# Building a minibinder against a Trichoderma tautomerase-like protein

A lone tryptophan sits in a loop at this site, just ahead of a β-strand and near helices rich in hydrophobic side chains. It belongs to our target, a tautomerase cis-CaaD-like domain-containing protein from Trichoderma. All structures and binding outcomes here are computational estimates, and none has been measured.

Target: MSLESTHRPYSPGEQEKAEYYDGLRNQPRLIARTSATLFVPNSSRDTYYFDKHYKQREPITCHEIITKYSQAFAAGIISILGDYPWHRFYLIRIKDEMVMGRPVVFVIETLTDSESWEESIEVALSYRNAIRSMGIADVEVEIQQVTQEPFATTKELDAFIDTASKAVASTPSMVGEHDSRVLL

Starting binder: MIVKLYDPEKKKEVEVDFDLDDDEYELATIGLLNIHTYILIFRRKKDNILVIIRYNVKTGEKVIWVVKPAR

Co-folded model of the target and the binder:
Amino acid sequence: MSLESTHRPYSPGEQEKAEYYDGLRNQPRLIARTSATLFVPNSSRDTYYFDKHYKQREPITCHEIITKYSQAFAAGIISILGDYPWHRFYLIRIKDEMVMGRPVVFVIETLTDSESWEESIEVALSYRNAIRSMGIADVEVEIQQVTQEPFATTKELDAFIDTASKAVASTPSMVGEHDSRVLL
Amino acid sequence: MIVKLYDPEKKKEVEVDFDLDDDEYELATIGLLNIHTYILIFRRKKDNILVIIRYNVKTGEKVIWVVKPAR
Repeated sequence: MSLESTHRPYSPGEQEKAEYYDGLRNQPRLIARTSATLFVPNSSRDTYYFDKHYKQREPITCHEIITKYSQAFAAGIISILGDYPWHRFYLIRIKDEMVMGRPVVFVIETLTDSESWEESIEVALSYRNAIRSMGIADVEVEIQQVTQEPFATTKELDAFIDTASKAVASTPSMVGEHDSRVLL
Repeated sequence: MIVKLYDPEKKKEVEVDFDLDDDEYELATIGLLNIHTYILIFRRKKDNILVIIRYNVKTGEKVIWVVKPAR
């Protein structure tokens, strides 16, 4: 019997750093992950039959961590992220169409790769331990290097929302069914 | 629906009422876009309409979008 939760995280090689997120739009590089599953290079996969963007970021539905969100983020900000050069962090499902999986992942984004793997994995493991102490055992932590500046532009937000809603942007046509509301 | 959000300047949780009925909506996704700015996605259970709110915990500013399923 193989128990993936008993395997140790490992430092990714350059191929894994570059390819772990192959298939995602706005593909980041992997810095660290708390999961211990072995990386399978794309050359070992039959990617010929899949769309270039065969992974998607999706909203979380029906997962226990949503009811415990405040504890998870508070732990991250107060105790664990400390001086780590995070850019943003969030909970999301990452759907992989090749293996038909969509695990919930806590993502920490950075703009740089200036920290050692040892520093990065220590932060990631500490946060996973905080999540596990709340009774949640099926959420892993991943630290990703992104190349884009931090932003909150409407276009980037719309792209995130479209990806999170499974990518059919739905604006009611011909309808006054909804008002755009801006609350100040 | 009341959501507990962390305010890093106050170093404590604050409760924010997003005025969505708990029986009709569930919180589906939450993230922090910068130190003060959250993105929250609520799903209406009946028909999967998404209400998406960008909320600044420091200023109280909200921007709200509604996304309907494709017809």

The binder is a 71-residue minibinder whose strand 3 pairs with the target backbone at I60, F89 and L91. Binder L32 and I35 rest against the tryptophan, target W86. Each mutant is compared with the parent sequence, meaning the best design so far.

## Strand 5 and the tail

Q: What's the predicted effect of L50Y on binding?

A: Neutral. Binder L50, on strand 5, packs against target S165. In a shifted pose, the tyrosine only grazes target P59, T61 and S165, so its bulk seems to buy little. The parent sequence stays.

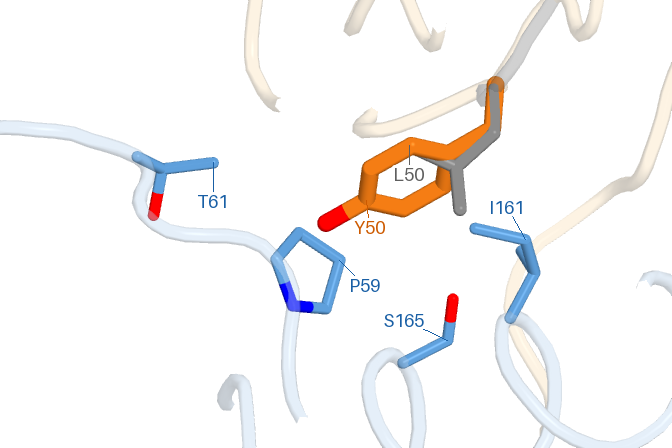
L50Y near target P59, T61 and S165, with the old binder laid onto the new pose; old side chains are gray, new ones orange and target residues blue. In every panel, a dashed line is a polar contact in that particular model; the description keeps to bonds found in a majority of the models.

Q: Is the K68Y, A70S mutant predicted to be the better binder?

A: Yes, and it becomes the parent sequence. In the binder's tail, K68 gives up a salt bridge to target E177, and Y68 merely brushes target H178 and D179. Position 70 loses its backbone hydrogen bond to target S170. These losses don't explain the gain.

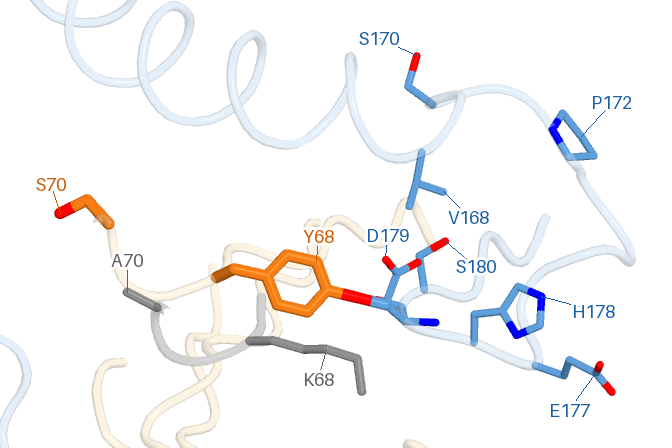
K68Y and A70S near target S170, E177, H178 and D179.

Q: What's the verdict on N48G with L50Y?

A: Favourable: predicted binding improves, and both carry forward. Neither strand 5 position has a steady contact beforehand. Now the pose shifts, binder Y50 packs on target P59, and binder A28 pairs with target T61. G48 makes no steady contact, but glycine's flexibility may help the ring settle. The tail has also changed since L50Y was tried alone, so credit is uncertain.

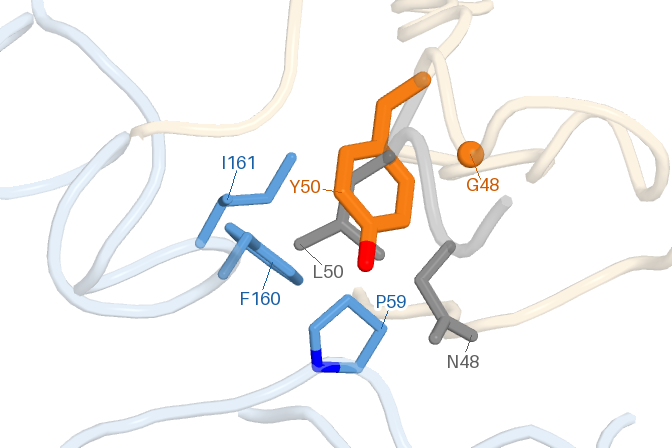
L50Y and N48G with target P59, F160 and I161.

## The central sheet and its flanks

Q: True or false: T29V with I39F would cost the binder some binding.

A: False; the predicted gain is large, giving a new parent sequence. On strand 3, binder T29 contacts target P59 and F160 and hydrogen-bonds to the target's I60 backbone. Valine, similarly shaped but nonpolar, packs on target Y90 and I92 as the pose shifts. On strand 4, position 39 trades target F160 for Y90. Together they plausibly give the target's strand a better hydrophobic cover.

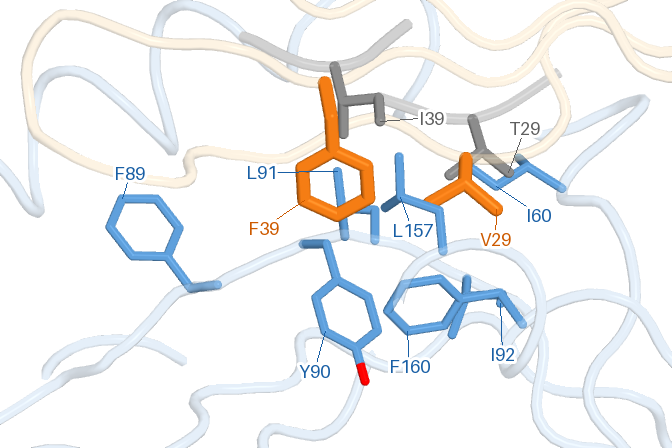
T29V and I39F with target I60, Y90, I92 and F160.

Q: Verdict on E13K with L20K?

A: Detrimental in the prediction, so neither is kept. Binder E13, on strand 2, hydrogen-bonds to target S70, whereas lysine only skims target S70 and Q71. Loop residue L20 loses its packing on target L184. Either loss could matter.

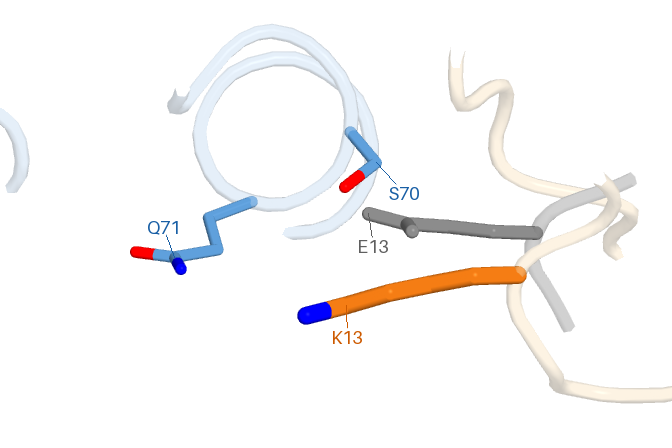
E13K beside target S70 and Q71.

## Strand 6

Q: Does V67E impair binding?

A: No, it improves predicted binding and joins the parent sequence. Binder V67 packs on target I161, while glutamate lies against target F160, presumably using its nonpolar stem. Binder V29 and I41 also gain target L157, and binder L33 gains target S165, so the benefit may be indirect.

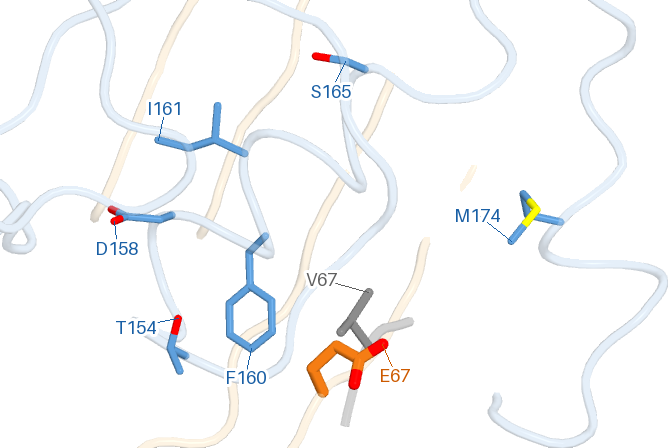
V67E near target F160, I161 and S165.

Q: How is W65L predicted to affect binding?

A: Negatively, and by a lot, so it is dropped. Binder W65 packs on target T163, but leucine hardly reaches target F151. The pose moves, and binder V3 and K4 lose target Y69. The broad indole may help hold the binder in position.

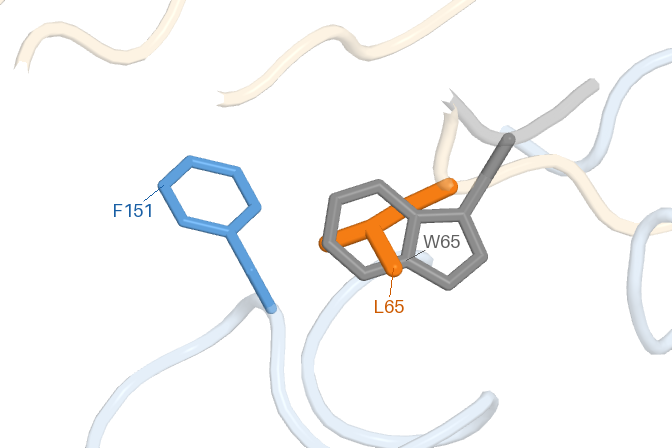
W65L near target F151, with the old binder laid onto the new pose.

## Strand 3 and the loops

Q: Is the L27M, V66Q mutant predicted to bind better?

A: No, comparably, and the parent sequence stands. Binder M27 keeps leucine's backbone pairing with target T61 and adds packing on target Y69. On strand 6, position 66 swaps a glancing contact with target S180 for one with H178. The shifted pose costs binder V29 its contact with target L157, so gains and losses may cancel.

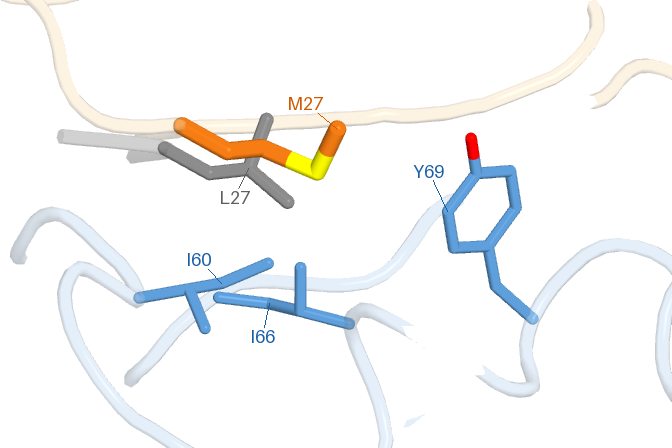
L27M with target I60, I66 and Y69.

Q: What's the verdict on A28P with I35L?

A: Unfavourable, with far weaker predicted binding; both are discarded. Binder A28 pairs with the backbone of target I60, and loop residue I35 packs on target I77 and W86. The mutant has no reliable pose to inspect. Proline lacks a backbone NH and could disrupt the pairing, though I35L may contribute.

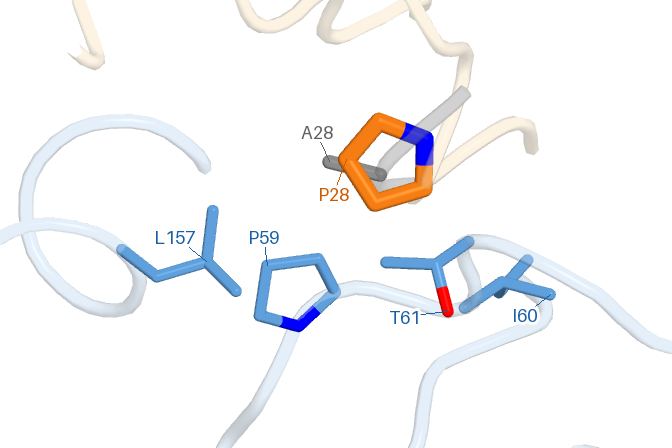
A28P, laid onto the parent's pose, near target P59, I60 and T61.

Q: True or false: P8I with E26M would cost some binding.

A: True, much predicted binding is lost, and the parent sequence stays. Binder P8, in a loop, just brushes target I77, while E26 on strand 3 packs on target T61. The mutant cannot be placed confidently, and those modest contacts don't explain why.

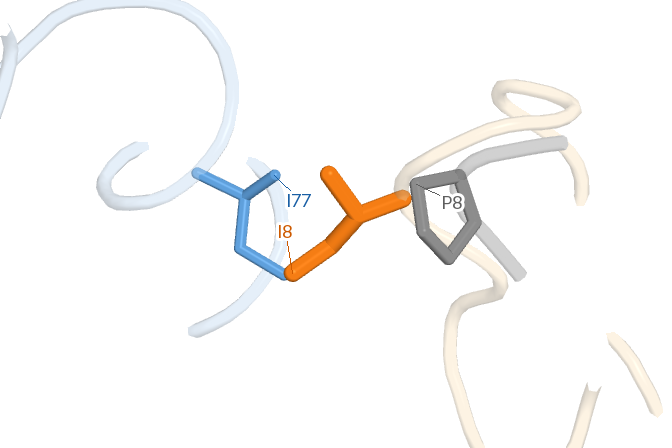
P8I, laid onto the parent's pose, beside target I77.

Q: Verdict on I30V with L32W?

A: Strongly detrimental in the model, so neither carries forward. Binder V30 retains isoleucine's contacts with target Y69, F73 and L91. W32 keeps leucine's with target I77 and F89 and adds F73. Yet the pose shifts, and binder L27 unpairs from target T61. Resizing these side chains may spoil the strand's seating.

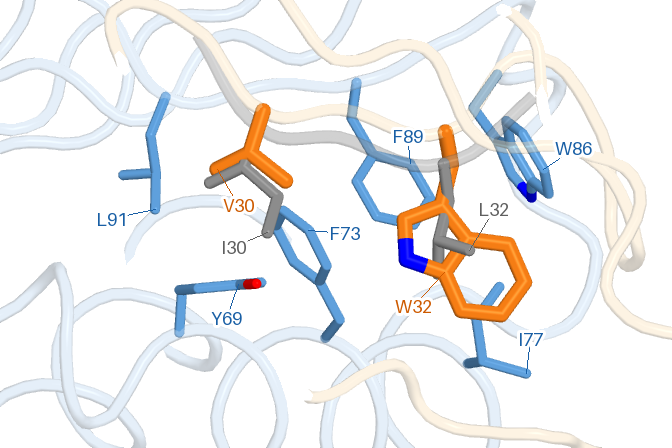
L32W and I30V with target Y69, F73, I77, F89 and L91.

## Strand 4 and its neighbours

Q: Does Y38V impair binding?

A: Yes, predicted binding is impaired, and Y38 stays. The binder's tyrosine packs on target F73, whereas valine, probably too short, finds no steady partner. The pose shifts, and binder I35 loses target I77.

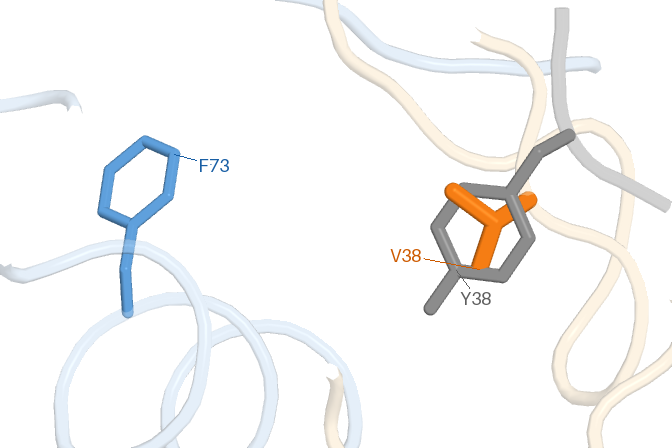
Y38V beside target F73.

Q: What's the predicted effect of I41Y with R54M?

A: Negative, so both are dropped. Binder I41 nestles against target L157, F160 and I161; in a shifted pose, tyrosine meets target V182, L183 and L184 instead. On strand 5, methionine packs on target F160 but cannot replace R54's hydrogen bonds to the target backbone at A164 and K166. Either change could loosen the grip on this helix.

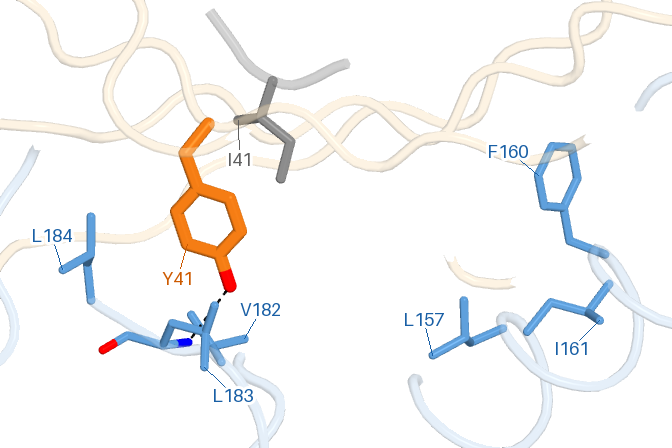
I41Y with target L157, F160, I161 and V182 to L184.

Q: Is the V29I, F39L mutant predicted to be the better binder?

A: No, far worse, and the parent sequence holds. With the pose altered, binder position 29 keeps target I92 but trades Y90 and L157 for P59. Binder F39 packs on target Y90, I161 and A164, while leucine has no steady contact. Shape apparently matters here as well as hydrophobicity.

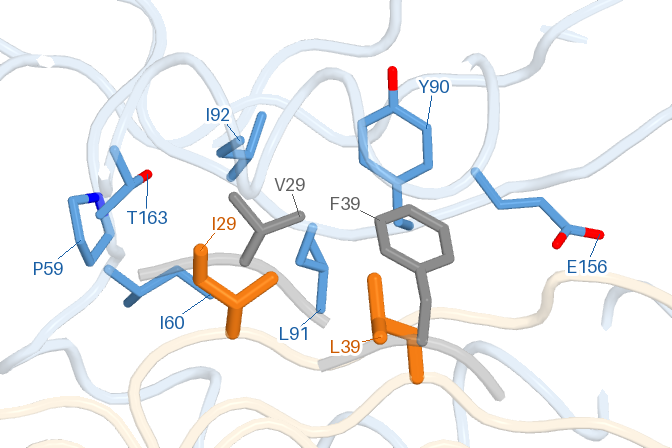
V29I and F39L near target P59, Y90 and I92.

## The sheet's edges

Q: What's the verdict on K4P with L33P?

A: Unfavourable: predicted binding falls sharply, and neither is kept. Binder K4, on strand 1, makes a backbone hydrogen bond to target Y69, and L33, on strand 3, packs on target R88 and S165. No dependable pose emerges, plausibly because prolines distort strands.

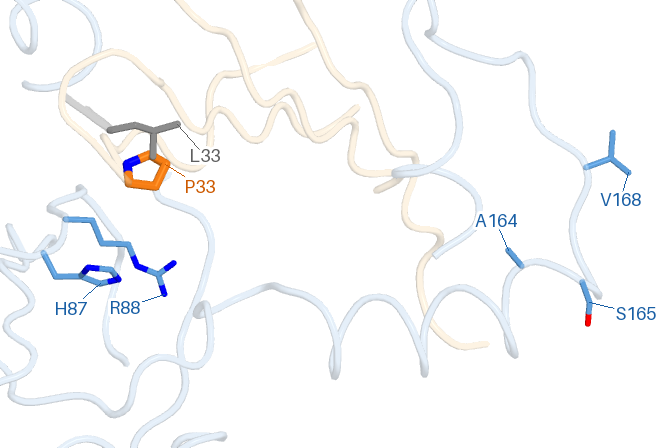
L33P near target R88 and S165.

Q: True or false: K4E with S70A would cost some binding.

A: True, with a large predicted loss, so the parent sequence stays. Binder E4 hydrogen-bonds to target S70 in place of K4's bond to Y69, and binder E13 loses its own bond to that serine as the pose shifts. In the tail, binder S70 has by now acquired hydrogen bonds to target E156, which alanine loses. Either end could be responsible.

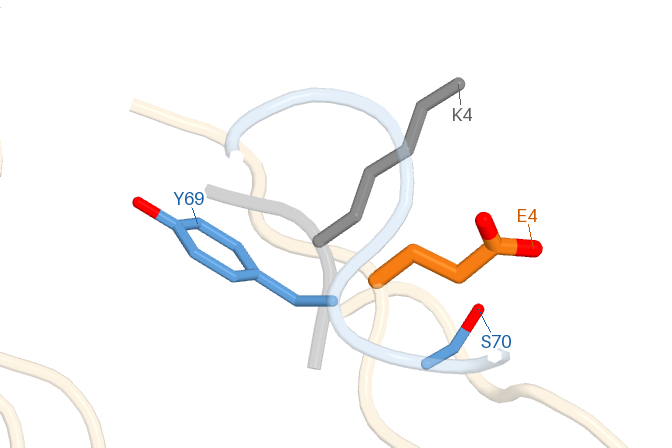
K4E beside target Y69 and S70.

Q: Verdict on I64Y with W65R?

A: Heavily detrimental as modelled, and both are discarded. On strand 6, binder position 64 loses a faint contact with target V175. R65 exchanges tryptophan's packing on target T163 for a salt bridge with target D158, and the pose moves. This echoes W65L, although I64Y may share the blame.

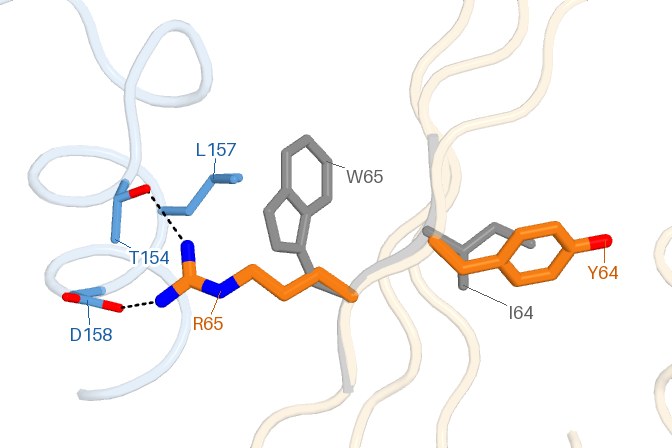
W65R and I64Y near target L157 and D158, with the old binder laid onto the new pose.

## What this target wants from a binder

The best design carries T29V, I39F, N48G, L50Y, V67E, K68Y and A70S. It has a confidently modelled interface and is predicted to bind far better than the start.

Final binder: MIVKLYDPEKKKEVEVDFDLDDDEYELAVIGLLNIHTYFLIFRRKKDGIYVIIRYNVKTGEKVIWVEYPSR

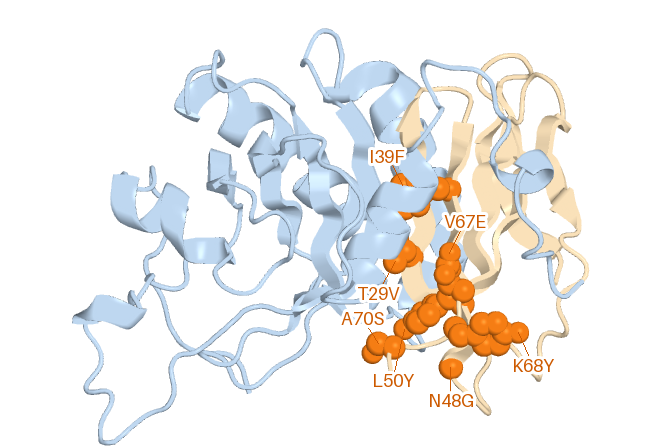
The final complex, with the target pale blue, the binder pale orange and side chains that differ from the start as orange spheres.

The predictions favor a binder whose strand 3 pairs with target I60, T61, F89 and L91. On one side, the binder's aliphatic I30 and L32 and aromatic Y38 cover target Y69, F73 and I77. On the other, a small, nonpolar V29 and an aromatic F39 meet target Y90.

Along the target helix from E156 to S165, they favor hydrophobic packing from binder I41, Y50 and I52, a large ring at 65 and glutamate at 67. Binder E13, R54 and S70 supply hydrogen bonds around the rim.

They disfavor prolines in contacting strands, smaller side chains at binder 38 or 65, and resizing the 29/39 or 30/32 pairs, though paired mutations leave individual roles uncertain. A new contact seems to be worth little if it unseats the rest of the sheet.